Researcher: The surface this antibody Fv covers is a patch made mostly of loops on a DUF1540 domain-containing protein from Aminipila.

Target: MPALQCTVVPCSYNEKGCCCRPSIQVKGQTAHVSTDTACQSFAEKTQNQMISGVQYHSPNQSLSVDCDAHRCVYNKDQKCSAESVAINYGYSGTECSSFKQS

Starting design: VH: QVQLVQSGAEVKKPGASVKVSCKAFGYTFTAGFIHWVRQAPGQGLEWVGWIKPWVDITRYAQKFQGRVTMTRDTSISTAYMELSRLRSDDTAVYYCARPSPETGHGLNSWGQGTMVTVSS VL: DIQMTQSPSSVSASVGDRVTIACQASQYIWDYFNWYQQRPGKAPQLLIYKASSLYSGVPSRFSGSGSGTDFTLTINSLQPEDFATYYCQQTIFMRRTFGGGTKLEIK

Backbone model:
């Protein structure tokens, strides 16, 4: 399971750069570069006390990353095989900055 | 350099729809978001939404949810904003804008604006 | 939703003056904050991003400061071209919010 760093401060599951979810989904089916990807598990903090489904130990430093970015070298059967994954909040919104095209 | 060129002014009646285009020049269209921002006469800036062109993901301001649709055609480097069920308070200049890797979230390139007038 | 409150709503000043414009966020937003200038009849232009970083081509008489909830735009030695409306913007949430604007007028 990859180590995760996540700078997406507006996400309800973000705590101190970690994710409170046991797994995340990365969308990037048509991606050619990292900015073409997104964290599909993102939930915005407009109602931050309404995260009732998160009952696990948080934050997680490693978690399962499911990913449909087929062009990424780390994608193995729609799972991320990288040692570490960075999810960043940049000019393209959420993105997997660890994406690397083969 | 980077240039965003918008379609011309529109005059519409209440209840109609309008579709504004924004064509990008001088950079790769697929990089970053395209934002839409409007400004009613004599008023401030109001964020309408954004589209991520290469994956066709959108986010809209809540007041426009259900009335606005943002699309794109990557083959001609063009983004579109369509606003339906127009009201007189939709009269505004509509801008497209985009950020860059340097500015992050800062909108450093703006279209010239498209005046949409809604009058009976 | 985050509200961005600009003050004052308008300022009268003379060429050569120093002007300070404030913007307050209703929630903590770190430095996810920009300033824009809009001259009459023109599209807005980016002045400052990430609260304090001066955008390329913007004169050094402009500066931005602050973090968290309280932000300031300072214009030293006003020039004729600086008479415009100034907008702040939060970008911590994907649904962006602009401030109401501050109109800077010649005295």
């Amino acid at each position: 399971m990859p180590a995760l760093q996540c700078t997406v401060v507006p996400c309800s599951y973000n705590e101190k750069g970690c994710c409170c979810r046991p797994s995340i989904q990365v969308k990037g089916q048509t991606a050619h570069v990292s900015t073409d990807t997104a964290c599909q598990s993102f939930a915005e903090k407009t109602q931050n006390q309404m995260i009732s489904g998160v009952q696990y130990h948080s934050p997680n430093q490693s978690l399962s990353v499911d990913c449909d970015a087929h062009r990424c070298v780390y994608n193995k059967d729609q799972k991320c095989s990288a040692e570490s994954v960075a999810i960043n909040y940049g000019y393209s919104g959420t993105e997997c900055s660890s994406f690397k095209q083969s | 350099q980077v240039q965003l060129v918008q379609s011309g002014a529109e005059v519409k009646k209440p209840g109609a729809s309008v579709k504004v285009s924004c064509k990008a020049f001088g950079y790769t269209f697929t990089a970053g978001f395209i934002h839409w921002v409007r400004q009613a006469p004599g008023q401030g800036l109001e964020w309408v939404g954004w589209i991520k062109p290469w994956v066709d993901i959108t986010r809209y301001a809540q007041k426009f949810q259900g009335r606005v649709t943002m699309t794109r055609d990557t083959s001609i480097s063009t983004a579109y904003m369509e606003l339906s069920r127009l009201r007189s308070d939709d009269t505004a200049v509509y801008y497209c804008a985009r950020p860059s890797p340097e500015t992050g979230h800062g909108l450093n390139s703006w279209g010239q604006g498209t005046m949409v007038t809604v009058s009976s | 939703d985050i509200q961005m409150t600009q003050s004052p709503s308008s300022v009268s000043a003379s060429v050569g003056d120093r002007v300070t414009i404030a913007c307050q966020a209703s929630q903590y937003i770190w430095d996810y904050f920009n300033w824009y200038q809009q001259r009459p009849g023109k599209a807005p232009q980016l002045l400052i991003y990430k609260a304090s970083s001066l955008y390329s081509g913007v004169p050094s008489r402009f500066s931005g400061s602050g973090s968290g909830t309280d932000f300031t735009l300072t214009i030293n030695s006003l020039q004729p071209e600086d008479f415009a409306t100034y907008y702040c913007q939060q970008t911590i949430f994907m649904r962006r919010t602009f401030g109401g604007g501050t109109k800077l007028e010649i005295k």

Modeller: The structures and binding effects here are all predictions, with no measurements behind them. Numbering runs sequentially along each chain, not by an antibody scheme.

Researcher: Would you expect heavy-chain F33L with light-chain F93S to help engagement?

Modeller: Yes, it should help greatly, and this becomes the running best. Heavy-chain Leu33 still rests against target Ser92 and Gly93 and adds a backbone hydrogen bond to Tyr91. Light-chain Ser93 trades packing against target Pro10 and Glu44 for hydrogen bonds to Glu44 and Tyr89. A hydroxyl plausibly suits that carboxylate better than a ring, but neither edit can take sole credit.

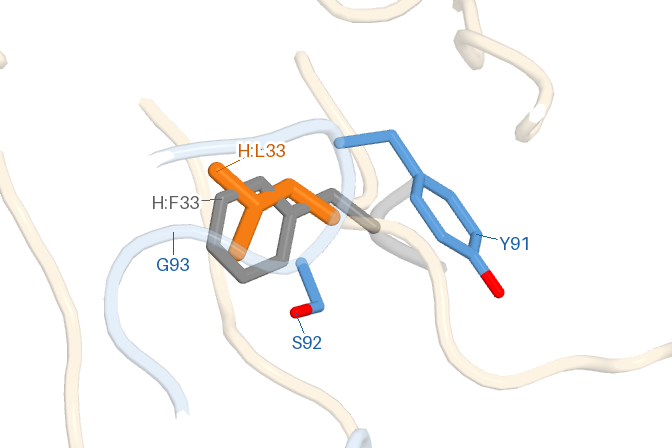
Heavy-chain F33L beside target Tyr91, Ser92 and Gly93, with the old side chain gray, the new orange and the target blue. Throughout, dashed lines are the polar contacts of just the one model drawn; the discussion ignores those that don't recur across predictions.

Researcher: Does light-chain M94G enhance binding?

Modeller: No, it reduces predicted binding. Methionine lies against target Phe42, Glu44 and Tyr89, while glycine keeps only the backbone bond to Glu44, probably leaving the aromatic rings uncovered.

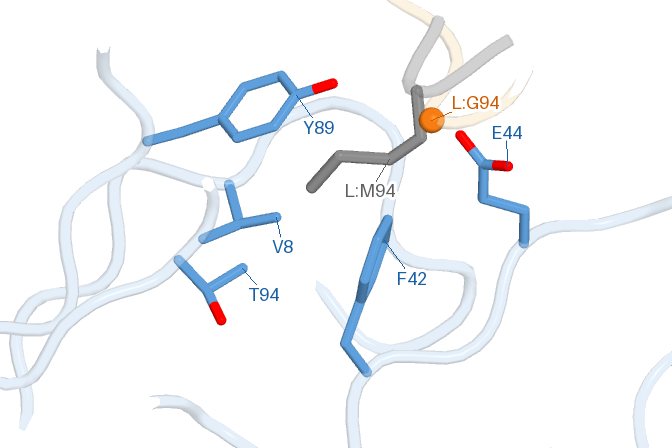
Light-chain M94G near target Phe42, Glu44 and Tyr89.

Researcher: How's binding affected by heavy-chain P99V/P101R?

Modeller: Negatively, in the predictions. Both replacements still touch target Tyr91, but hydrogen bonds elsewhere to target Gly90 and Tyr89 disappear. The rigid prolines may hold CDR-H3 in shape.

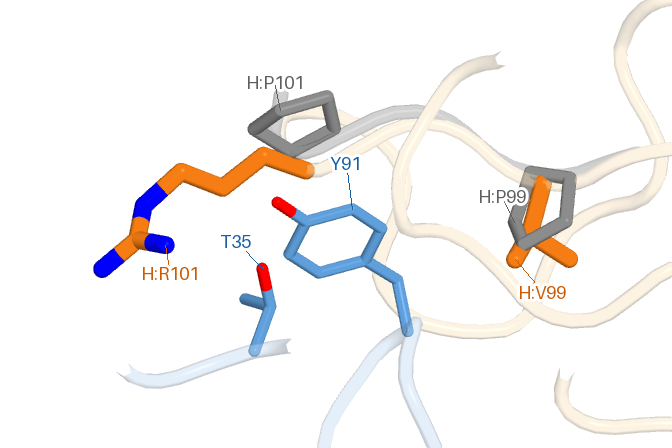
Heavy-chain P99V/P101R near target Thr35 and Tyr91.

Researcher: Would heavy-chain R59Y help engagement?

Modeller: No, predicted engagement seems unaffected, so arginine stays. It only grazes target Phe42 and Glu44. Tyrosine settles against Phe42, but heavy-chain His105 loses its bond to target Gly90, perhaps offsetting that.

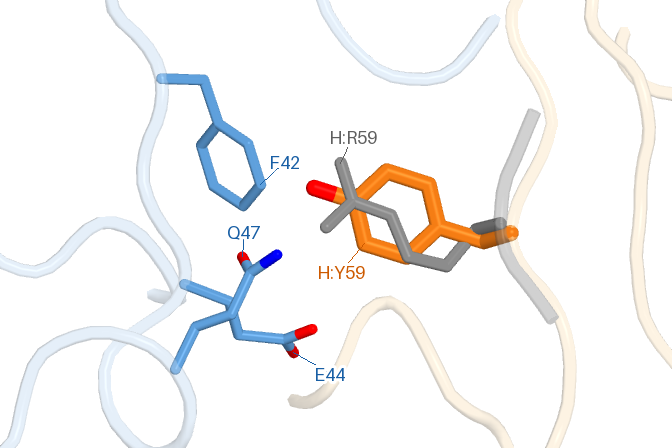
Heavy-chain R59Y near target Phe42 and Glu44.

Researcher: Does heavy-chain G32S with light-chain I92V enhance binding?

Modeller: No, modelled binding is essentially unaltered, and neither is kept. The serine gains contact with target Tyr91, while the shorter valine loses target Val9.

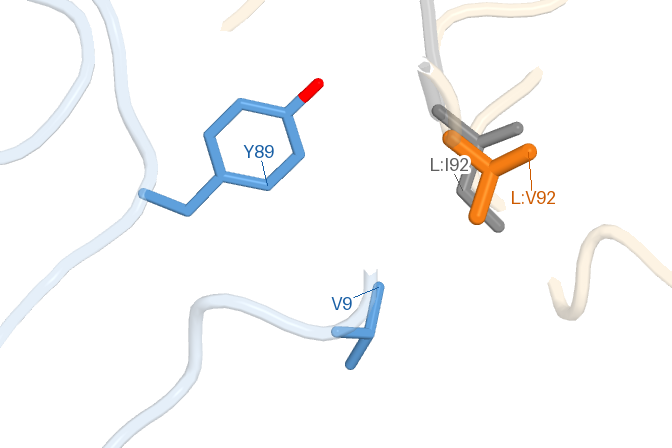
Light-chain I92V near target Val9 and Tyr89.

Researcher: How's binding affected by heavy-chain K52Q/G104L?

Modeller: Negatively, as computed. Heavy-chain Lys52 hydrogen-bonds to the target backbone at Thr35, Thr37, Ser92 and Thr94, whereas glutamine reaches only Thr35. A charged amine probably suits those clustered carbonyls better. Heavy-chain position 104 skims the target either way, though this round cannot separate the edits.

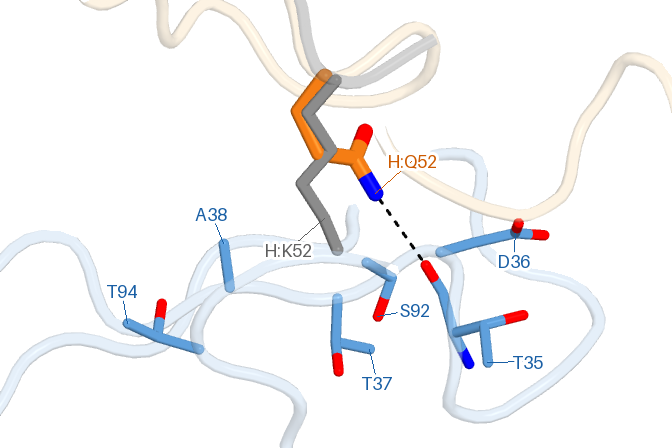
Heavy-chain K52Q among target Thr35, Thr37, Ser92 and Thr94.

Researcher: Would you expect heavy-chain W54A to help?

Modeller: Yes, it should, and it joins the running best. Alanine stays against target Asp36 without tryptophan's hydrogen bond, and heavy-chain Gly104 gains a backbone bond to target Tyr91. Other bonds vanish, so the contacts don't clearly explain the gain. The large ring may crowd this spot.

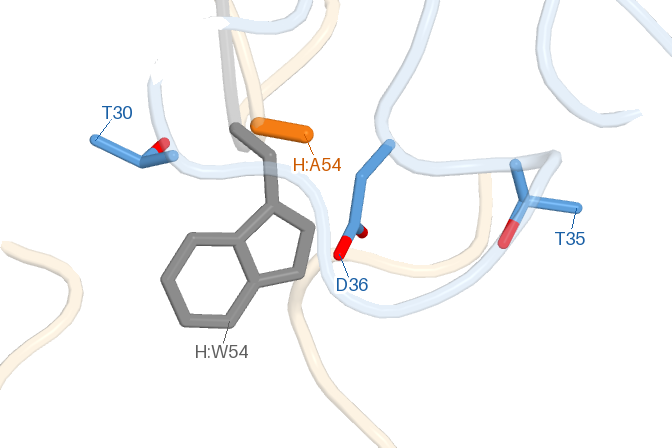
Heavy-chain W54A beside target Thr35 and Asp36.

Researcher: Does heavy-chain G104L alone enhance binding?

Modeller: No, predicted binding is about the same, so glycine stays. Leucine leans on target Gly90 but gives up the backbone bond to Tyr91. That points to K52Q as the likely cost in the earlier pair.

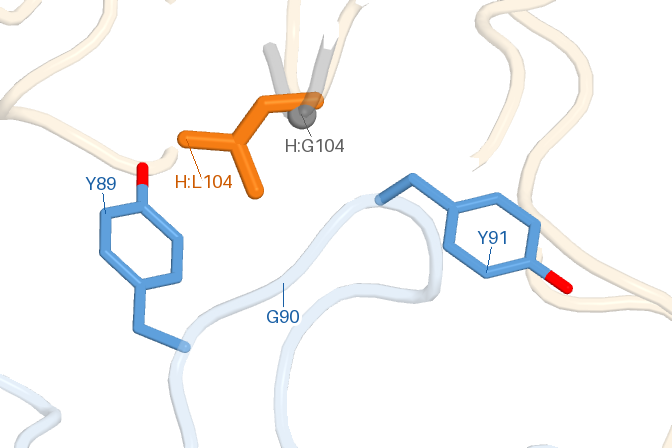
Heavy-chain G104L beside target Gly90 and Tyr91.

Researcher: How's binding affected by heavy-chain P99T with light-chain R96E?

Modeller: The predicted effect is negative. Threonine adds a hydrogen bond to the backbone of target Tyr91, but heavy-chain Leu33 and Gly104 lose theirs. Glutamate drops arginine's bond to target Tyr89 and finds no lasting partner. Either edit could be responsible.

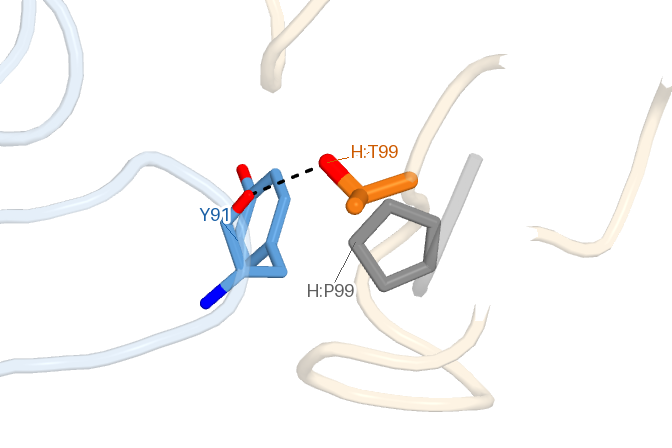
Heavy-chain P99T beside target Tyr91.

Researcher: Would light-chain R96Y help engagement?

Modeller: No, it is expected to hinder it. Tyrosine merely brushes target Tyr89, where arginine donates a hydrogen bond. Light-chain Ser93 and Met94 also lose their bonds to target Glu44, and a new salt bridge there from light-chain Arg95 apparently cannot compensate.

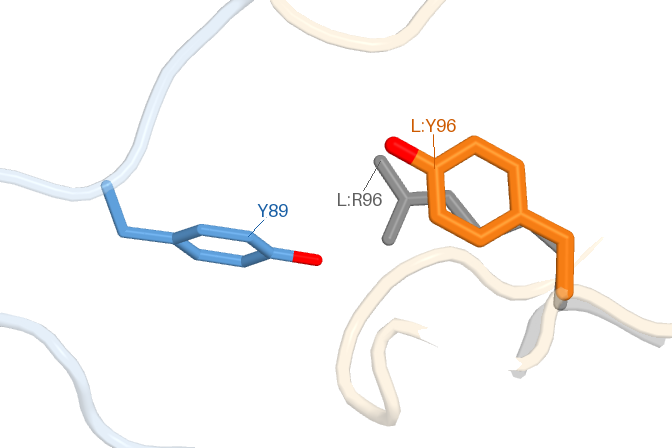
Light-chain R96Y beside target Tyr89.

Researcher: Does heavy-chain R59T/H105A enhance binding?

Modeller: No, it reduces computed binding. Neither new residue keeps a steady hold. Histidine covers target Tyr89 and Gly90, whereas arginine hardly reaches Phe42, so losing the ring is the likelier cause, though it isn't isolated.

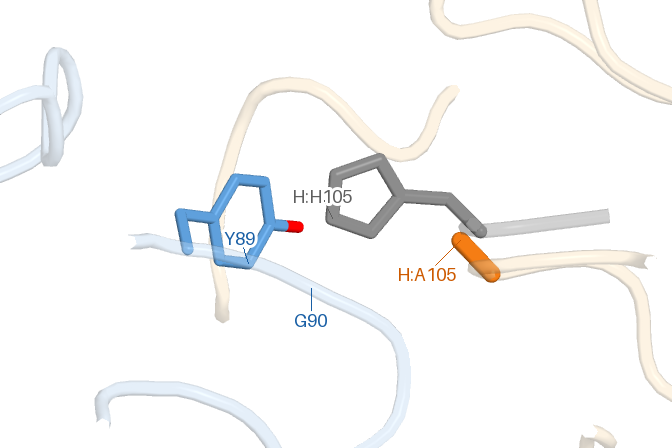
Heavy-chain H105A beside target Tyr89 and Gly90.

Researcher: How's binding affected by light-chain R95K?

Modeller: It isn't, really, in the predictions, so arginine stays. Both side chains are positive, and both sit at the fringe of target Glu44.

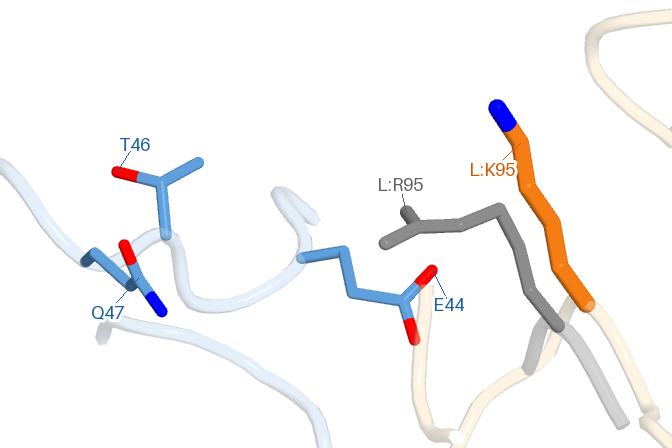
Light-chain R95K near target Glu44 and Thr46.

Researcher: Would you expect heavy-chain V55L to help?

Modeller: Yes, it should, and it enters the running best. Valine meets only target Lys27, while leucine also reaches Asp36, Thr37 and Ala38. Its extra length appears to fill space beside CDR-H2 without disturbing other contacts.

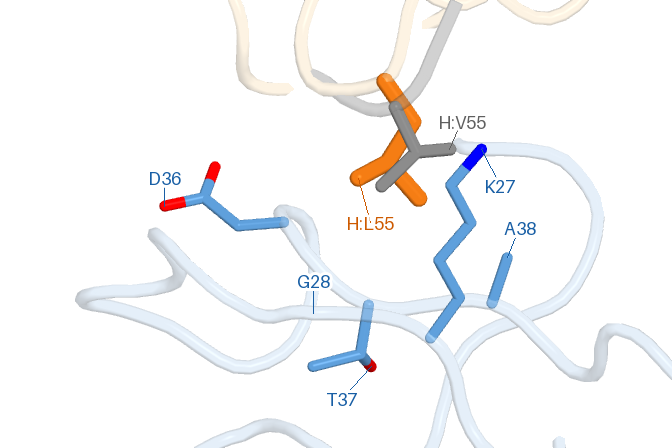
Heavy-chain V55L near target Lys27, Asp36, Thr37 and Ala38.

Researcher: Does heavy-chain L33Q with light-chain Y32Q enhance binding?

Modeller: No, it sharply reduces predicted binding. Heavy-chain Gln33 keeps target Ser92 but loses Gly93 and the backbone bond to Tyr91. Light-chain Gln32 scarcely meets target Tyr89, which the tyrosine lies against. Flexible, polar amides probably replace these packing surfaces poorly, though each edit's share is unknown.

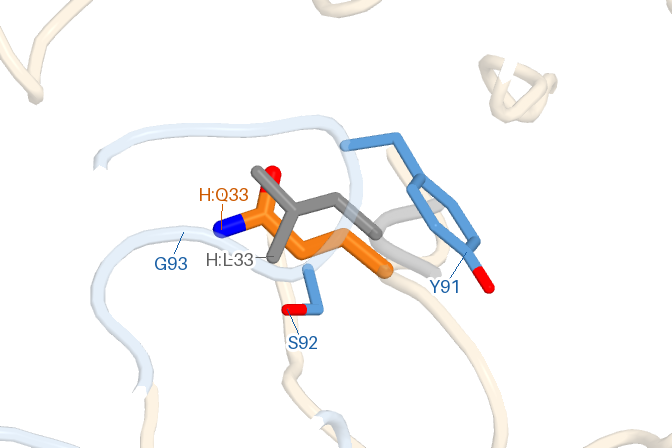
Heavy-chain L33Q beside target Tyr91, Ser92 and Gly93.

Researcher: How's binding affected by light-chain S93T/R96K?

Modeller: Hardly at all, as modelled, so the running best stands. Lysine preserves arginine's hydrogen bond to target Tyr89, suggesting either positive donor can serve. Threonine loses serine's bond to target Glu44, but its backbone bonds to Tyr89.

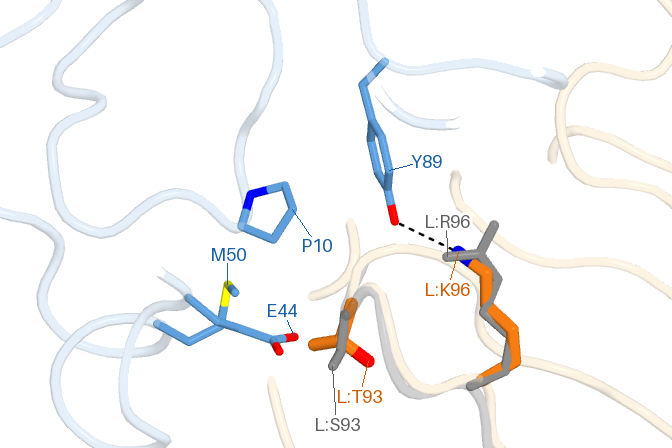
Light-chain S93T/R96K near target Glu44 and Tyr89.

Researcher: Which design is best overall?

Modeller: The one carrying heavy-chain F33L/W54A/V55L and light-chain F93S. It is predicted to bind far better than the start, with a confidently modelled interface.

Final design: VH: QVQLVQSGAEVKKPGASVKVSCKAFGYTFTAGLIHWVRQAPGQGLEWVGWIKPALDITRYAQKFQGRVTMTRDTSISTAYMELSRLRSDDTAVYYCARPSPETGHGLNSWGQGTMVTVSS VL: DIQMTQSPSSVSASVGDRVTIACQASQYIWDYFNWYQQRPGKAPQLLIYKASSLYSGVPSRFSGSGSGTDFTLTINSLQPEDFATYYCQQTISMRRTFGGGTKLEIK

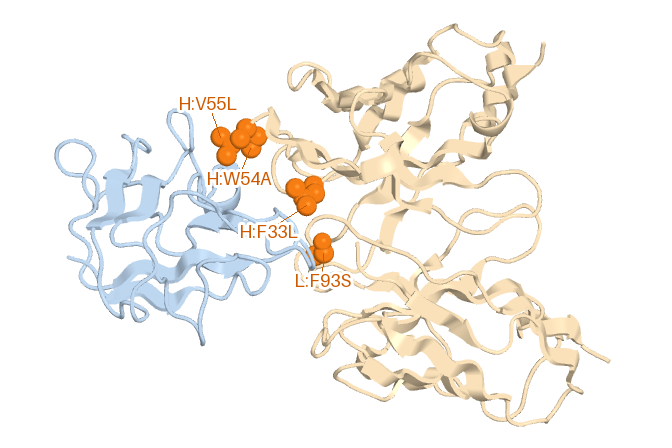
The final complex, with the target pale blue, the binder pale orange and side chains that differ from the start as orange spheres.

Researcher: What does this target want from a binder?

Modeller: The predictions favor close packing and hydrogen bonding along the target stretch from Tyr89 to Thr94. Around target Tyr89, that means a long hydrophobic residue like light-chain Met94 and a positive donor, arginine or probably lysine, at light-chain position 96. Paired edits also support the rings of light-chain Tyr32 and heavy-chain His105 there, heavy-chain Leu33, Pro99 and Pro101 around target Tyr91, and a small hydroxyl residue at light-chain position 93 near target Glu44.

Around target Thr35 to Ala38, they favor heavy-chain Lys52 facing the backbone carbonyls, a small residue at heavy-chain position 54 and leucine's longer reach at 55. Heavy-chain positions 59 and 104 and light-chain position 95 tolerate the single edits tried.

They argue against tryptophan's bulk beside target Asp36, stripping side chains away from target Phe42 and Tyr89, and replacing the central packing residues or positive donors with side chains that cannot keep their contacts.